Sequence variants of a minibinder against acylphosphatase

An arginine, set in a helix beside two tyrosines, is the most distinctive residue of this site on an acylphosphatase from Zetaproteobacteria. Nearby loops add exposed backbone and more tyrosines. The binder is a helical miniprotein of 63 residues.

Target sequence: MAEYPVKESSLLARIHGRVQGVSFRYYTQSQAVRLGLRGWVRNMPDGSVEACFAGNEAQITMMKQWLQQGPSYASVEHVEFSPTTLPERCSGFSIRY

Starting binder sequence: SNEAEKRPVSAARLEELRAMRRWMLSEVLKPAAESPSGEIPPEDREDFENFDRFVRRKERLNQ

The two are predicted to dock like this:
């Protein structure tokens, strides 16, 4: 019996709130590694955090749920998600500058 | 600022905070310090200093 392949998808997230200077990027990286996601996270000049992550549907769903709350030291007010692409050569989950 | 920041945390939660501090040192600060420039990006320095202060506060409160 043929099985359908598990599809990877990619999201771009823009996280607003008190999310810089509170280790949000590091907790995001830790969570992404734990979930098996590929991608990156960075601080944005306007005070927001931007993350790109790719994985299967379950991994993406869990990351979306986690980003709505973040670590307890941060205060997430709003998260915007949009479809994106992440080159296959990008492995792991890194902090960008 | 908020009341939660001034309260002790469980031993398990304190160890999680200490683990994240170790992660930041090993995966961010040390590699930056060992890079050709030897500079730690200002935003990483700020994040670490704020987080380290928070963890140290919890260590004192849990004594």
């Amino acid at each position: 019996m043929a099985e359908y392949p598990v599809k990877e998808s990619s999201l771009l997230a823009r996280i607003h709130g008190r999310v810089q200077g509170v280790s949000f990027r590091y907790y995001t990286q830790s969570q992404a590694v734990r979930l098996g996601l590929r991608g990156w996270v960075r601080n944005m000049p306007d005070g927001s955090v931007e993350a790109c992550f790719a994985g299967n549907e379950a991994q993406i769903t869990m990351m979306k749920q986690w980003l709505q709350q973040g670590p307890s030291y941060a205060s997430v007010e709003h998260v915007e998600f949009s479809p994106t692409t992440l080159p296959e050569r990008c492995s792991g989950f890194s902090i960008r500058y | 600022s908020n009341e939660a920041e001034k309260r002790p945390v469980s031993a398990a939660r304190l160890e999680e905070l200490r683990a994240m501090r170790r992660w930041m040192l090993s995966e961010v600060l040390k590699p930056a310090a060992e890079s050709p420039s030897g500079e730690i990006p200002p935003e990483d320095r700020e994040d670490f200093e704020n987080f380290d202060r928070f963890v140290r506060r919890k260590e004192r409160l849990n004594q």

Every structure here, and the effect of every mutation, is inferred from computation rather than measured. Each candidate is made from the template, meaning the best design so far, and is compared with it. The starting binder is the first template.

(1) What happens when D47P and F54Y are made together in the binder's third helix? Prediction: The pair is computed to be highly unfavorable. In the template, D47 forms a salt bridge with target R25, hydrogen-bonds to the backbone of target G21 and touches target Y26, while F54 rests on target Y73. The candidate has no reliable placement on the target. Proline removes the charge and may distort the helix, but its effect cannot be separated from that of F54Y.

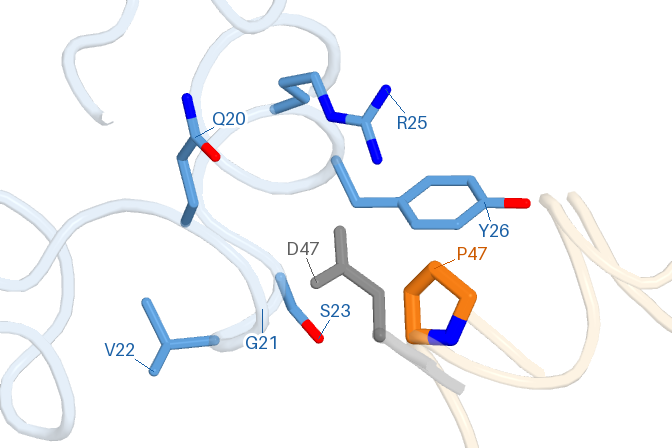
D47P is shown near target G21, R25 and Y26, with the old side chain in gray, the new one in orange and target residues in blue. In every panel, a dashed line is a polar contact in that particular model; some don't hold up in repeat predictions, and the text doesn't count them.

(2) How does D44K, a charge reversal in the third helix, fare? Prediction: It is expected to diminish binding sharply. D44 pairs with target R25 and hydrogen-bonds to target Y26 and Y97. Lysine would set one positive charge against another, which may explain why no dependable complex emerges.

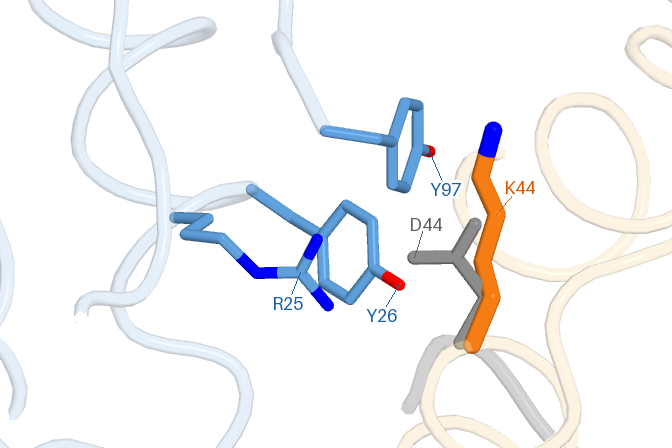
D44K is laid onto the earlier design's pose, beside target R25, Y26 and Y97.

(3) What do M24F and E27A do in the second helix? Prediction: Modelled binding is greatly reduced. M24 lies against target S23 and Y26, whereas E27 has no lasting contact with the target. A rigid ring may fit poorly where methionine can bend, but the candidate's position is uncertain and either mutation could contribute.

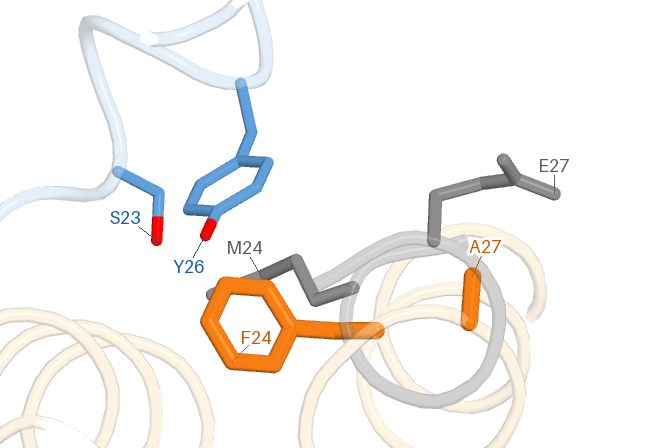
M24F and E27A appear with target S23 and Y26.

(4) What follows from N50M in the third helix? Prediction: This mutation is computed to be strongly unfavorable. The amide of N50 hydrogen-bonds to the backbone of target G21, in a loop. Methionine has no equivalent polar group, and losing that bond may be why the binder no longer settles into a clear position.

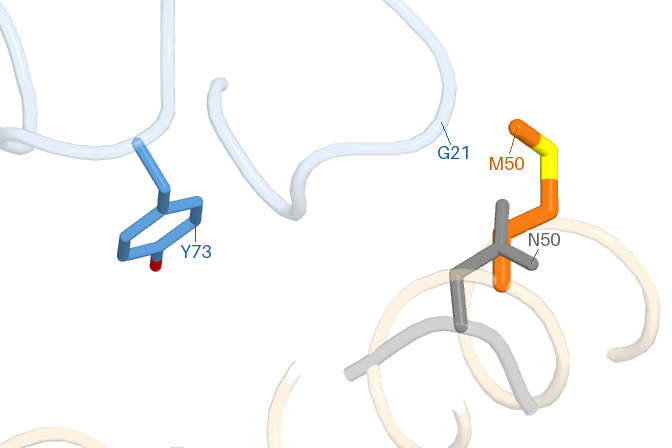
N50M is drawn with target G21 and Y73.

(5) What is the effect of D47H? Prediction: Computed binding is much reduced, and the docking becomes uncertain. Histidine can form hydrogen bonds, but it is bulkier than aspartate and lacks the negative charge. It probably cannot replace the pairing with target R25 while fitting beside target G21.

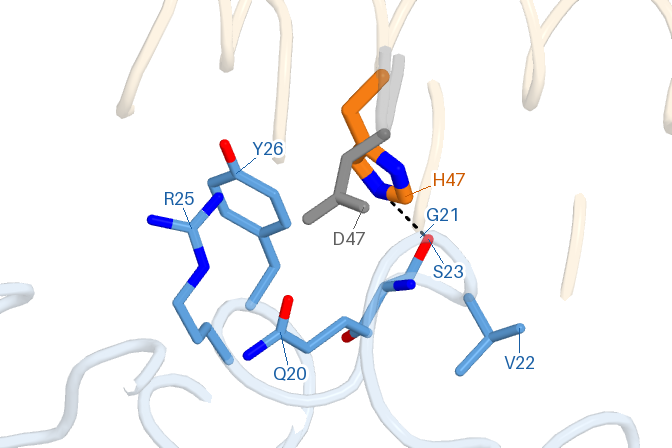
D47H is shown beside target residues including G21, S23 and R25.

(6) How does M24Y compare with the template? Prediction: Tyrosine is expected to diminish binding severely. It puts a broad ring with a polar tip where a flexible chain meets target S23 and Y26. A mismatch in shape is plausible, though there is no trustworthy bound structure to inspect.

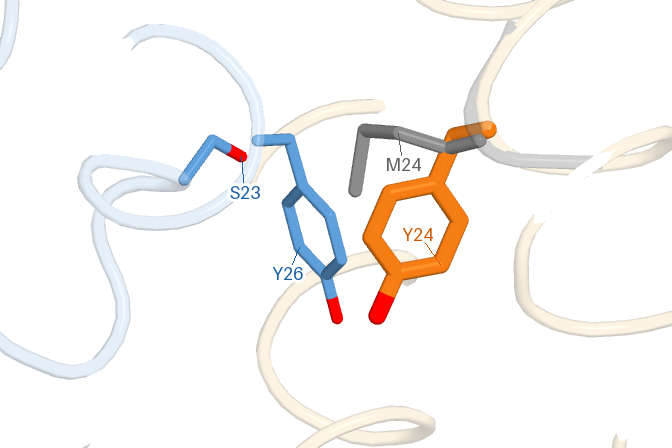
M24Y is overlaid on the earlier design's pose, with target S23 and Y26.

(7) What does a small polar side chain do in D47S? Prediction: The change is computed to be very unfavorable, leaving no well-defined complex. Serine is unlikely to crowd the target's G21 loop, but it is short and cannot form a salt bridge with target R25. This suggests that polarity alone is not enough here.

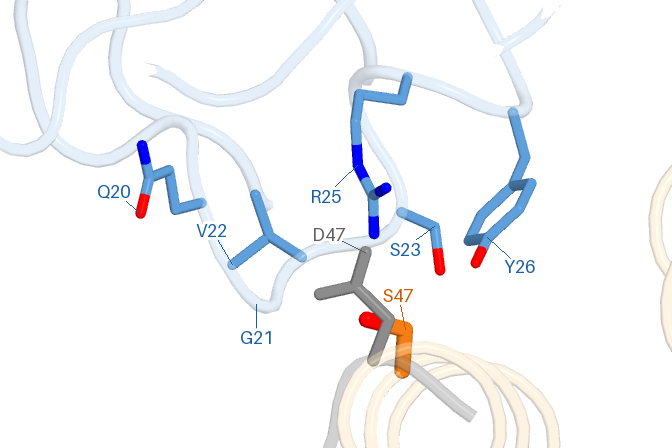
D47S appears with target G21, S23, R25 and their neighbors.

(8) What about N50L? Prediction: Modelled binding is steeply reduced. Leucine is close to asparagine in size, but its side chain cannot hydrogen-bond to target G21, and the binder's placement becomes unreliable. Together with N50M, this points to a need for the polar amide.

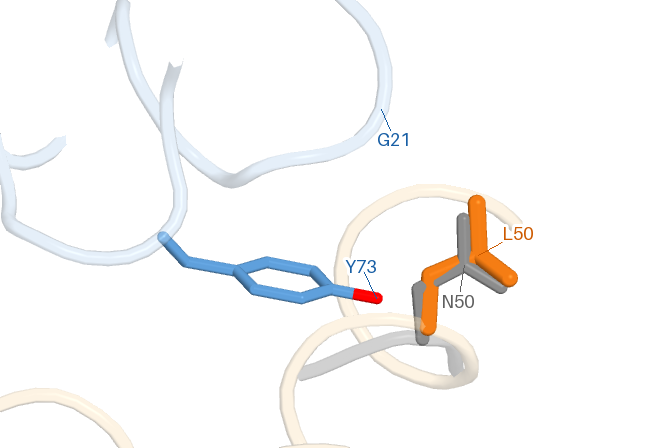
N50L is shown near target G21 and Y73.

(9) How does the interface respond to D47I? Prediction: Isoleucine is expected to diminish binding greatly. No credible arrangement is found for the pair. A branched hydrocarbon would leave target R25 without this charge partner and the backbone of target G21 without this hydrogen bond, a likely source of the penalty.

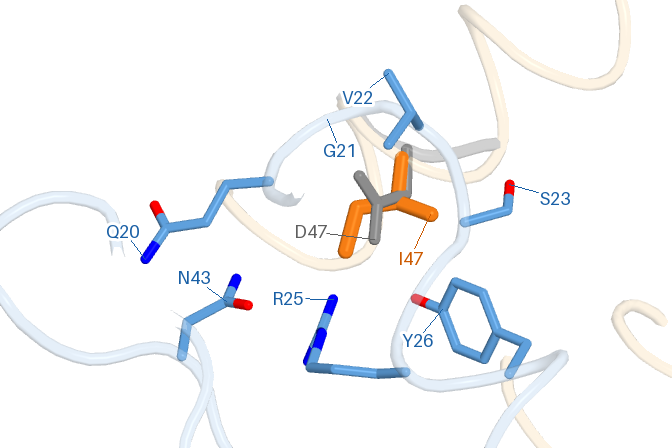
D47I is placed on the earlier design's pose, near target G21, R25, Y26 and N43.

(10) What comes of removing a side chain with M24G? Prediction: The removal is computed to be highly unfavorable, and the bound position is unresolved. Glycine offers no side chain to target S23 and Y26, and it tends to loosen helices. Since the larger tyrosine also fares poorly, this position seems to need a particular size and shape.

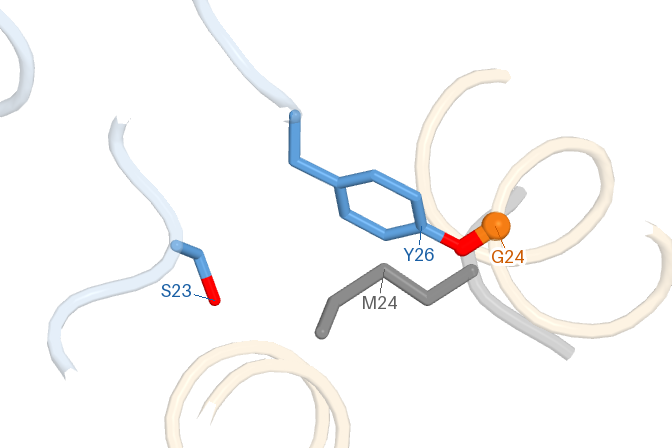
M24G is drawn with target S23 and Y26.

(11) What does M20F do, one turn earlier in the second helix? Prediction: It is expected to boost binding greatly. Like methionine, F20 sits against target Y26 and Y27, and its flat ring may suit those aromatic surfaces better. Binder D44 now also leans on target Y26, while binder D47 leaves that ring and gains hydrogen bonding to target S23. This candidate becomes the template.

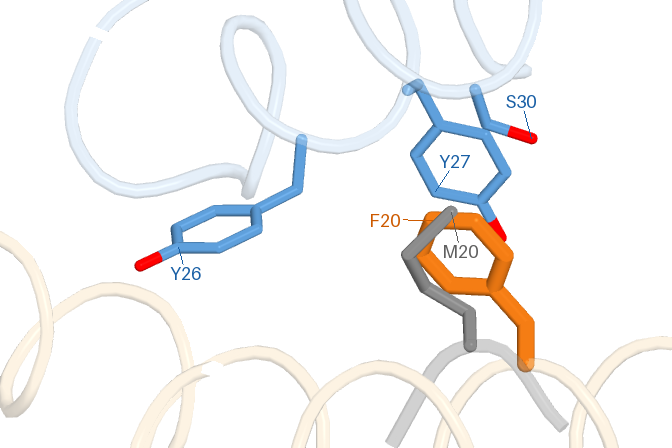
M20F is shown with target Y26, Y27 and S30.

(12) How does D44L fare on this template? Prediction: Computed binding is drastically reduced, with no convincing docked structure. Leucine can supply neither the salt bridge to target R25 nor the hydrogen bonds to target Y26 and Y97. As both lysine and a neutral residue are costly, losing aspartate's interactions is probably damaging even without charge repulsion.

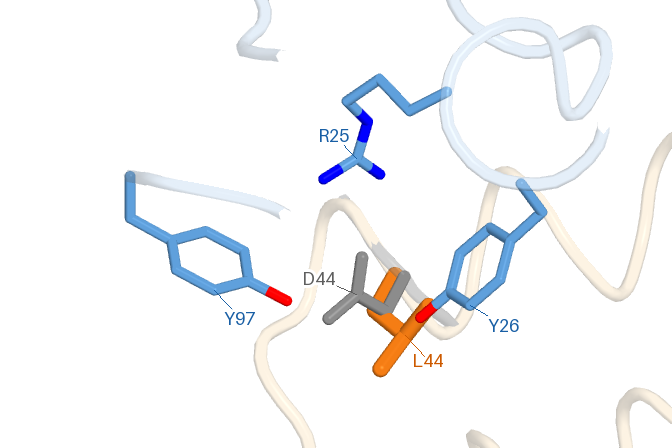
D44L is superimposed on the earlier design's pose, beside target R25, Y26 and Y97.

(13) What is the result of P31H in the second helix? Prediction: Modelled binding is greatly improved. P31 makes no consistent contact with the target, whereas H31 hydrogen-bonds to target Y26 and Y97 and nestles against target Y26 and I95. A polar ring appears well suited to tyrosines, which offer both hydroxyls and flat faces, and replacing proline may also ease the helix. H31 joins F20 in the template.

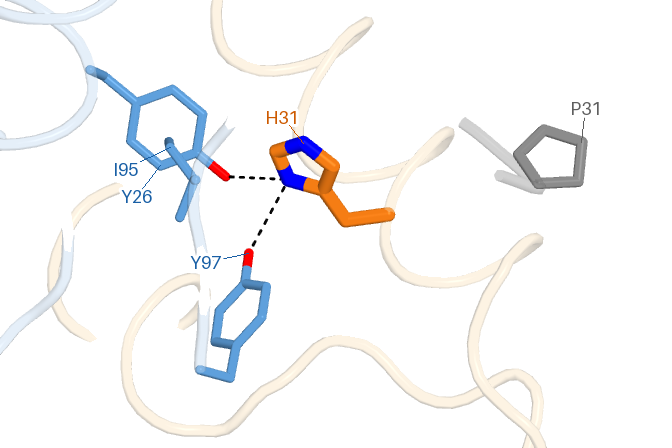
P31H appears with target Y26, I95 and Y97, the old binder laid onto the new pose.

(14) What happens when M24F is paired with E27H? Prediction: The combination is computed to be unfavorable. F24 keeps methionine's contacts with target S23 and Y26, and H27 touches target Y26, as E27 does in this template. Binder D47, however, loses its hydrogen bond to the backbone of target S23. A small shift in fit may be responsible, though neither mutation can be singled out.

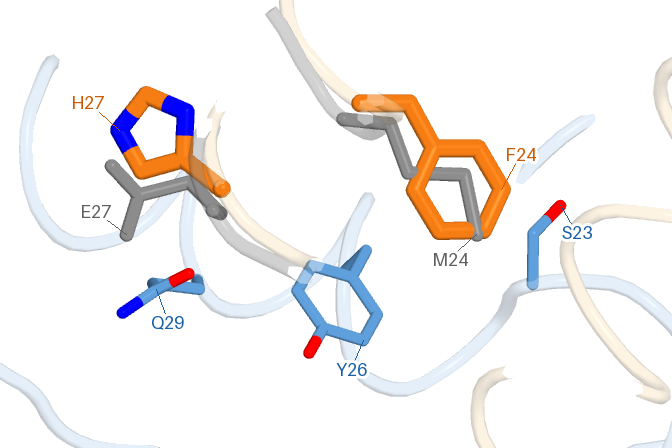
M24F and E27H are shown with target S23, Y26 and Q29.

(15) What does neutralizing a third-helix acid with E43Q do? Prediction: Computed binding is essentially unchanged. E43 hydrogen-bonds to target N43 and, through its own backbone, to target R25. Q43 still bonds to both, so the charge appears dispensable in this setting. The template keeps E43.

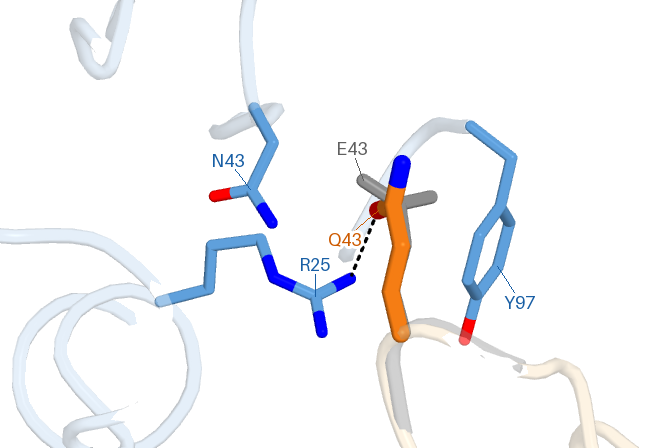
E43Q is drawn beside target R25, N43 and Y97.

(16) How does F51D, further along the third helix, compare? Prediction: It is computed to be about neutral. F51 lies against target Y27 and Y73, while D51 gives up that packing and hydrogen-bonds to target Y73. The new bond may offset the lost surface. F51 stays in the template.

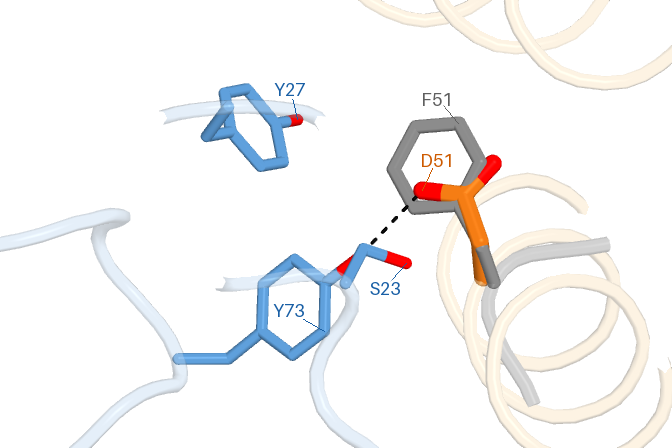
F51D appears with target S23, Y27 and Y73.

(17) What do P41Y, in a binder loop, and F54L, in the third helix, do together? Prediction: They are expected to boost binding. Each position keeps its partner, with Y41 against target Y97 and L54 against target Y73. Binder A4, E5 and K58 now also reach target Y73, while binder F51 loses touch with it. The gain could reflect tyrosine meeting tyrosine, the regrouping around target Y73, or both. The two mutations enter the template together.

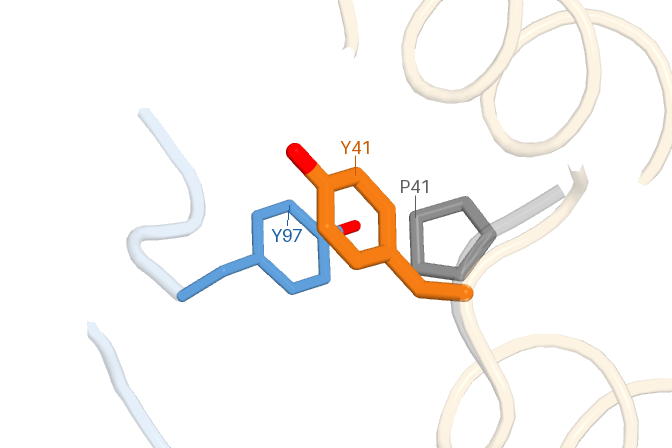
P41Y is shown next to target Y97.

(18) What is the effect of D47K? Prediction: Modelled binding is severely reduced, and the binder cannot be placed with any certainty. In this template, D47 hydrogen-bonds to the backbone of target G21, V22 and S23 and pairs with target R25. A long, positive lysine probably disrupts that network and repels the arginine.

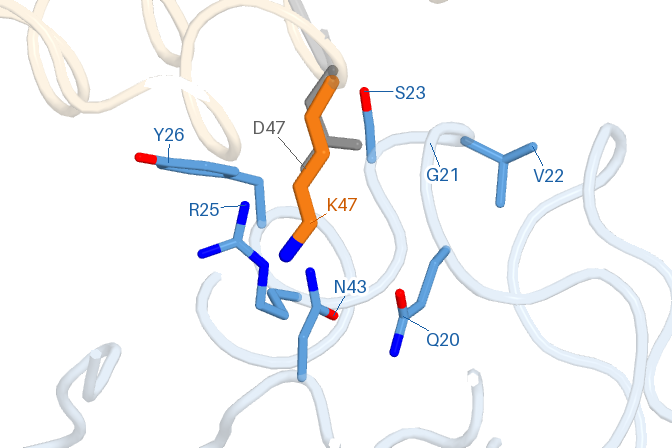
D47K is laid onto the earlier design's pose, near target G21, V22, S23 and R25.

(19) How does F20L fare in the second helix? Prediction: Leucine is expected to diminish binding. F20 spans target Y26 and Y27, but L20 reaches only the latter. With methionine also ranking below phenylalanine, a broad aromatic face seems to serve better than an aliphatic chain. F20 is retained.

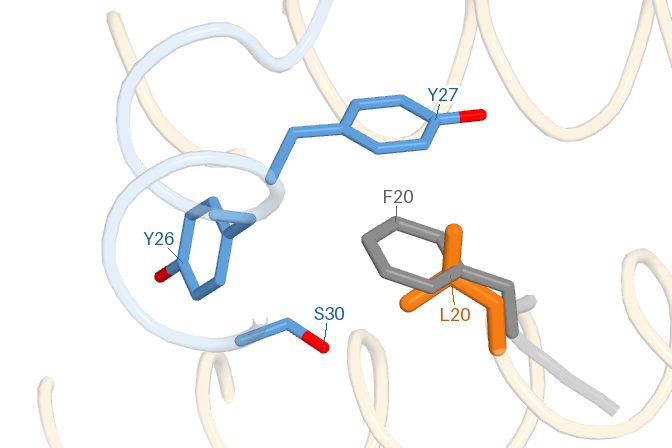
F20L is drawn with target Y26, Y27 and S30.

The best design overall is candidate 17, which carries M20F, P31H, P41Y and F54L. Its predicted binding is greatly improved over the start, and its interface is modelled with confidence.

Final binder sequence: SNEAEKRPVSAARLEELRAFRRWMLSEVLKHAAESPSGEIYPEDREDFENFDRLVRRKERLNQ

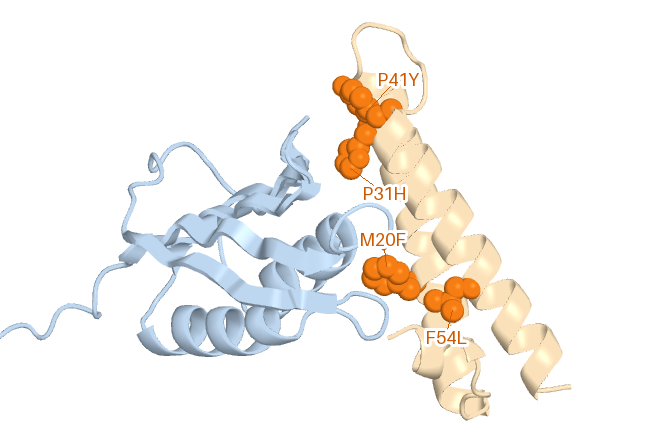
The whole final complex is shown with the target in pale blue, the binder in pale orange and side chains that differ from the start as orange spheres.

What does this target want from a binder? The predictions favor a polar core on the binder's third helix: D44 and D47 to pair with target R25, D44 also to bond to target Y26 and Y97, and D47 and N50 to engage the backbone of the target's G21 loop. On the second helix, they favor an aromatic F20 across target Y26 and Y27, a flexible M24 against target S23 and Y26, and a hydrogen-bonding ring, H31, reaching target Y26 and Y97. Binder Y41 and L54 are favored as a pair, while positions 43 and 51 tolerate glutamine and aspartate, respectively.

The predictions weigh against neutral or positive replacements for binder D44 and D47, hydrophobic side chains at position 50, glycine or tyrosine (and possibly phenylalanine) at position 24, and an aliphatic chain in place of the ring at position 20.